# Refining a nanobody against an HPt domain-containing protein

The surface this nanobody covers on its target, an HPt domain-containing protein from Sulfurimonas, is almost entirely helical. Lysines, a histidine and an arginine lie among hydrophobic side chains and a few acidic ones. All structures and binding effects described here are computed, and would need experiments to confirm them.

Target sequence: MLNKVEIDDTISKEDNIASILELAKSVCDNVFRDKETSFRIPYIYDYSIPANELGLDKKLIIQLIEDYISQIFKTYNMFHDSLENISKTIGSEKELKKLELKNLAHKNLGVARNLRIEDAQVLLTDLMNKHDDLEHLKRCIEALMACAFKLNPSYAYDVLKLKKVKDSL

Starting nanobody: QVQLVESGGGLVQSGDSLRLSCTASGRISGFIMIGWYRQAPGKRRELVADIFLDGDIYYADSVKGRFTISRDNTKDTVYLQMNSLKPEDTAVYYCNAMGLRGSTDYWGKGTQVTVSS

Residues are numbered sequentially along each chain, not by an antibody scheme. At the start, the binder's CDR2 covers target His106 and Arg113, CDR1 lies over the stretch from His106 to Asn114, and CDR3 meets Lys107, Leu64 and Asp67. Each mutant is built on the running best, initially this starting nanobody, and compared with it. All mutations are in the binder.

## D50E + D54E

Predicted affinity decreases sharply with D50E + D54E. In CDR2, Asp50 rests against target His106 and hydrogen-bonds to it, while Asp54 forms a salt bridge with target Arg113. Glutamate keeps the charge but adds a methylene, which may push a carboxylate past its partner. The mutant has no reliable binding pose, so this remains an inference, and neither mutation is kept.

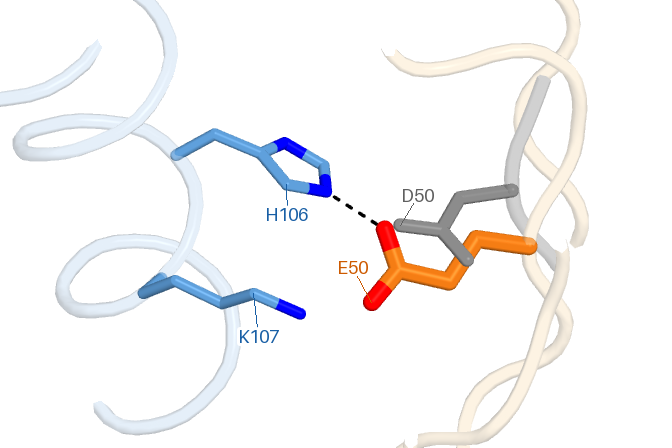
D50E beside target His106 and Lys107, with the old side chain in gray, the new one in orange and target residues in blue. Throughout, dashed lines are the polar contacts of just the one model drawn; some don't hold up in repeat predictions, and the text doesn't count them.

## L53I + D54N

The CDR2 pair L53I + D54N is predicted to weaken binding greatly and is dropped. Leu53 only grazes target Leu54 and Asn114, so removing the charge that binder Asp54 offers target Arg113 is a plausible cause. However, isoleucine's branching near the backbone could also disturb the loop, and the modelled complex is too uncertain to decide.

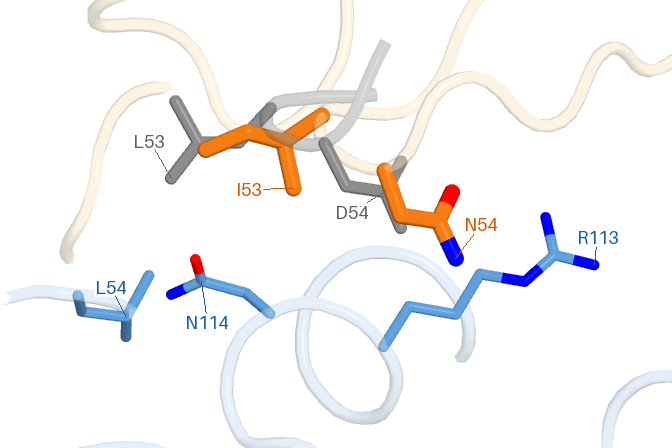
L53I + D54N near target Leu54, Arg113 and Asn114.

## F52R

F52R is computed to be highly unfavorable. Phe52 in CDR2 lays its ring against target His106, Gly110 and Arg113. Arginine would bring a positive charge close to Arg113, and repulsion may be why the mutant cannot be placed with confidence. Phenylalanine stays in the running best.

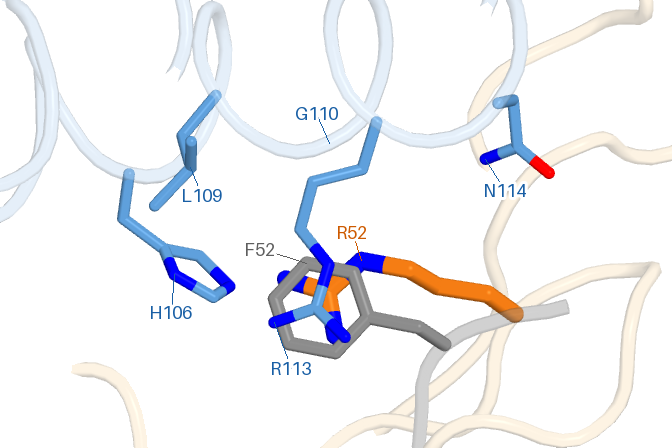
F52R among target His106, Leu109, Gly110, Arg113 and Asn114.

## D56T + Y58F + D105S

With D56T + Y58F + D105S, the modelled interface deteriorates. Asp56 in CDR2 and Asp105 in CDR3 form salt bridges with target Arg113 and Lys107, respectively, and Tyr58 in CDR2 hydrogen-bonds to target Lys102. The mutant lacks both carboxylates and the tyrosine hydroxyl, and its pose is unresolved. Any of these losses could matter, and all three mutations are discarded.

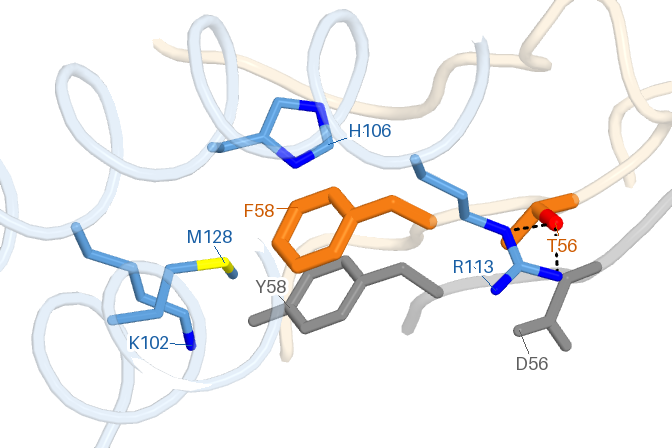
Y58F + D56T with target Lys102, His106, Arg113 and Met128.

## D50L

On its own, D50L is predicted to diminish binding severely. Leucine branches much like aspartate, but its side chain cannot hydrogen-bond to target His106. No dependable pose emerges, yet the result suggests that this histidine needs a polar partner. Asp50 is retained.

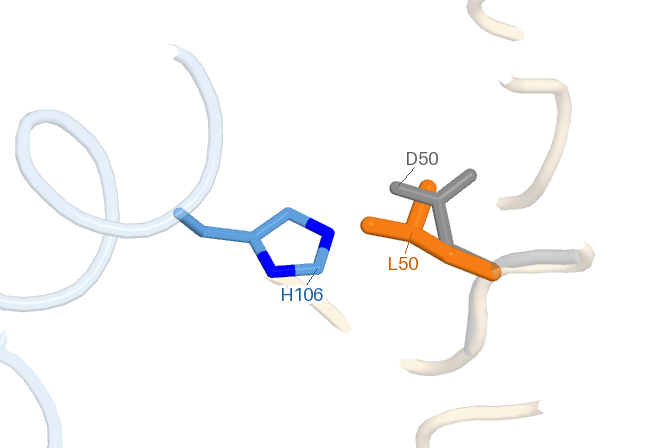
D50L, laid onto the earlier design's pose, next to target His106.

## L53R

Predicted affinity increases with L53R, and this mutant becomes the running best. Leucine at this CDR2 position brushes target Leu54 and Asn114; arginine does the same and lightly reaches target Leu56. Such faint contacts do not explain the gain, although a flexible polar side chain may suit a position with so little packing.

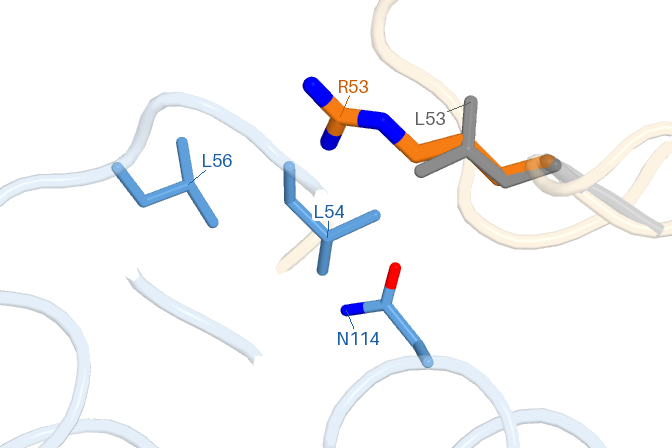
L53R near target Leu54, Leu56 and Asn114.

## F52L + D56S + D105P

Combining F52L + D56S + D105P is computed to be very unfavorable, so none is carried forward. Leucine replaces the ring lying over target His106 and Gly110, while serine and proline remove the acids paired with target Arg113 and Lys107. Proline may also constrain the CDR3 backbone. The new contacts cannot be established, and the causes cannot be separated.

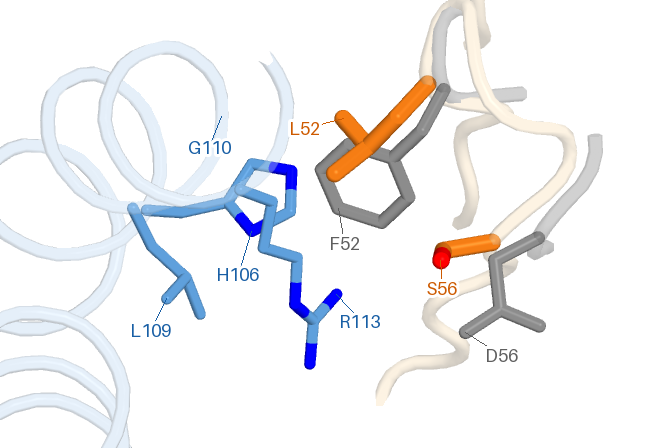
F52L + D56S with target His106, Leu109, Gly110 and Arg113.

## F52Y + D56N + L100Q

The modelled interface deteriorates badly under F52Y + D56N + L100Q, leaving no trustworthy pose. Tyrosine adds a hydroxyl to a ring already set against the target helix, and asparagine neutralizes a partner of target Arg113. In CDR3, glutamine puts a polar amide where Leu100 makes hydrophobic contact with target Leu64. Each could contribute, and the running best is unchanged.

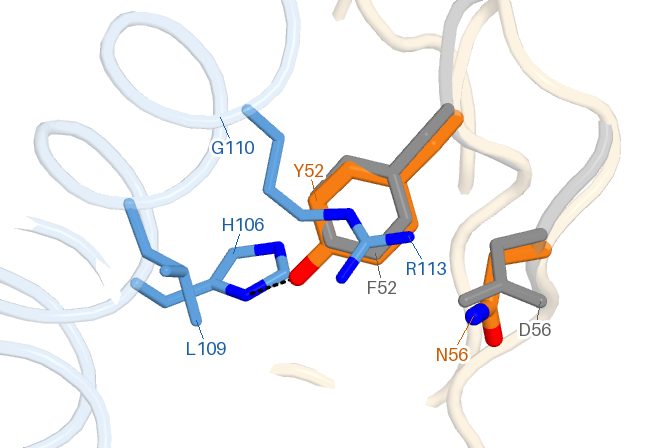
F52Y + D56N alongside target His106, Leu109, Gly110 and Arg113.

## F52D + M98L

F52D + M98L is predicted to boost binding, and both mutations join the running best. Position 52 trades its packing against target His106, Gly110 and Arg113 for a salt bridge with Arg113. In CDR3, Leu98 lies against target Lys107 as methionine did.

Other contacts shift too. Binder Ile32 gains packing against target Gly110, while binder Arg44 loses it against target Leu96. At target Arg113, binder Asp54 gives up its salt bridge and Asp56 its packing. Charge complementarity at position 52 would fit both this result and that of F52R, but M98L may share the credit.

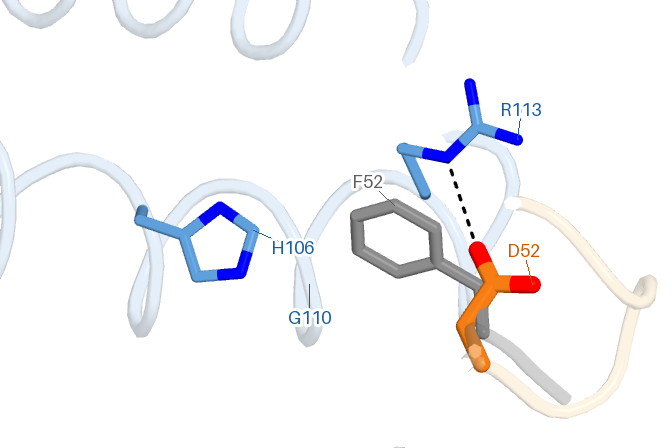
F52D beside target His106, Gly110 and Arg113.

## D52S + Y58L

D52S + Y58L causes a large decrease in predicted affinity and is set aside. Ser52 loses the salt bridge with target Arg113 and finds no lasting contact in its place. Leu58 still meets target His106 and Met128, but lacks tyrosine's packing against Lys102. Both smaller side chains give up an interaction, and either loss may account for the decline.

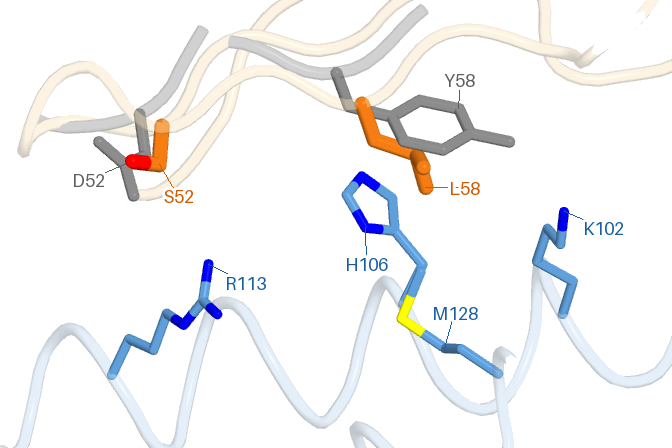
Y58L + D52S with target Lys102, His106, Arg113 and Met128.

## M33L + I57K + R101N

With M33L + I57K + R101N, the modelled interface improves, giving a new running best. In CDR1, Met33 packs against target His106 and Gly110, whereas Leu33 only skims them and Lys107. Position 57 in CDR2 has no stable target contact before or after. In CDR3, Asn101 replaces a salt bridge to target Asp67 with glancing contacts to Asp67 and Leu64.

These local changes do not explain the improvement. Elsewhere, framework Asp61 gains a salt bridge with target Lys102, perhaps reflecting a small shift in how the nanobody sits. No single mutation can be credited.

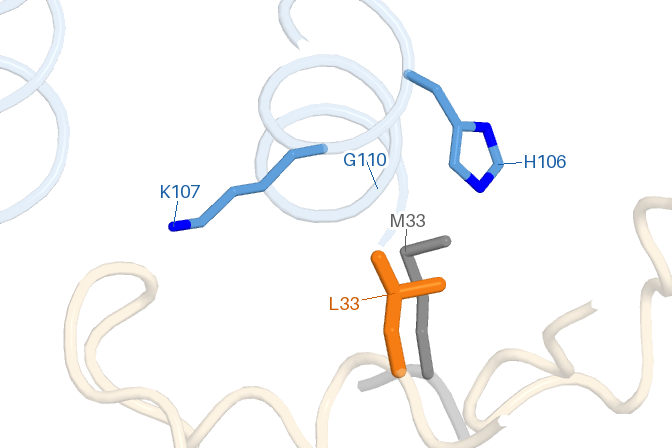
M33L near target His106, Lys107 and Gly110.

## Y58W

Y58W is predicted to weaken binding greatly, so Tyr58 stays. Tryptophan contacts the same target residues as tyrosine, Lys102, His106 and Met128, which leaves the loss unexplained. Its larger ring system may fit less comfortably, or the tyrosine hydroxyl may matter.

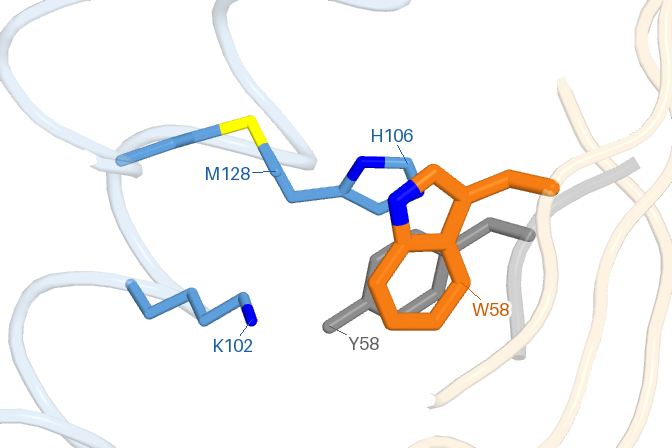
Y58W against target Lys102, His106 and Met128.

## D50N + D52E + G102I

The mutant D50N + D52E + G102I is computed to be strongly unfavorable and is not kept. Asparagine removes the charge facing target His106, and glutamate lengthens the acid paired with target Arg113. Binder Gly102 in CDR3 lightly touches target Gln71, Lys107 and Val111, where isoleucine could crowd the surface or strain the loop. Without a reliable pose, these remain possibilities.

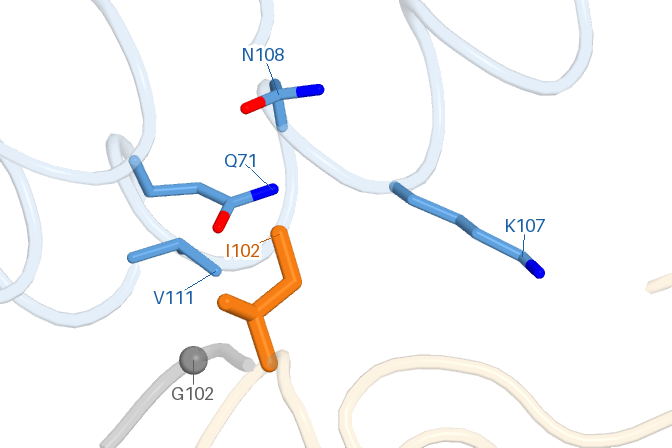
G102I among target Gln71, Lys107, Asn108 and Val111.

## D56Q

Predicted affinity is essentially unchanged by D56Q, and the running best keeps Asp56. Glutamine packs against target Arg113 in place of forming a salt bridge. The charge at position 56 thus appears dispensable here, possibly because binder Asp52 already pairs with that arginine.

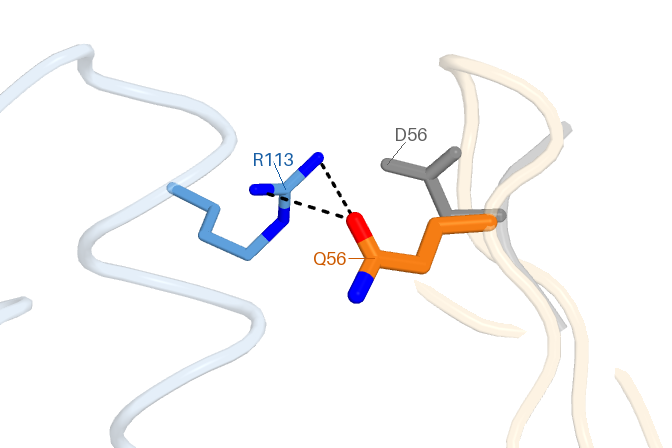
D56Q next to target Arg113.

## R53L + D56E + D105E

Together, R53L + D56E + D105E are predicted to diminish binding sharply and are discarded. In the running best, Arg53 now hydrogen-bonds to target Asn114, which leucine merely grazes. Glu56 rests against target Arg113 without a salt bridge, Glu105 preserves the bridge to target Lys107, and binder Ile32 loses its packing against target Gly110. Reversing the favorable L53R probably contributes, though the longer acids may also fit poorly.

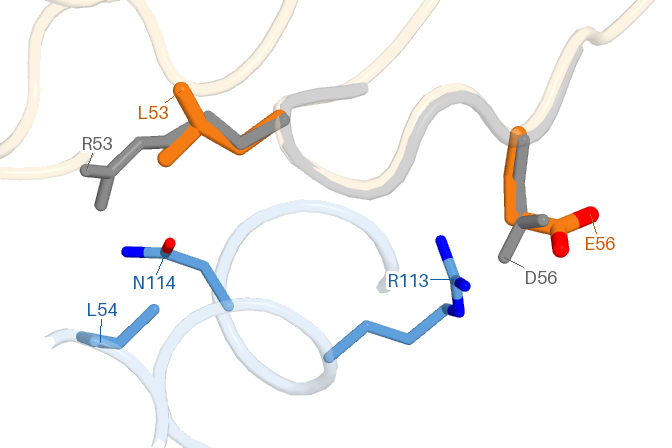
R53L + D56E with target Leu54, Arg113 and Asn114.

## The resulting design

The overall best carries M33L + F52D + L53R + I57K + M98L + R101N. Its predicted affinity is far higher than that of the starting nanobody, and its interface is modelled with confidence.

Final nanobody: QVQLVESGGGLVQSGDSLRLSCTASGRISGFILIGWYRQAPGKRRELVADIDRDGDKYYADSVKGRFTISRDNTKDTVYLQMNSLKPEDTAVYYCNALGLNGSTDYWGKGTQVTVSS

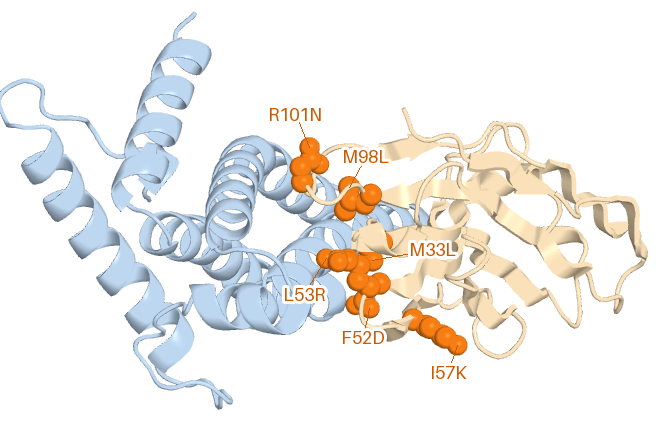
The whole final complex, with the target in pale blue, the binder in pale orange and side chains that differ from the start as orange spheres.

## What this target wants from a binder

The predictions favor short acidic side chains facing the target's basic residues. Binder Asp50 hydrogen-bonds to His106, and Asp52 and Asp56 pair with Arg113, although glutamine serves about as well at position 56. Binder Asp54, Asp61 and Asp105 form salt bridges with target Arg116, Lys102 and Lys107, respectively. Arginine suits other parts of the site: binder Arg53 hydrogen-bonds to target Asn114, and framework Arg44 pairs with target Glu100.

Packing completes the modelled interface. Binder Tyr58 spans target Lys102, His106 and Met128, and Ile32 covers target Gly110, Val111 and Asn114. The binder's Leu47, Leu98 and Leu100 meet target His106, Lys107 and Leu64, in that order.

The predictions argue most clearly against leucine at binder position 50, arginine at 52 and tryptophan at 58. They also suggest caution about lengthening interface aspartates to glutamate, though that evidence comes only from combined mutations.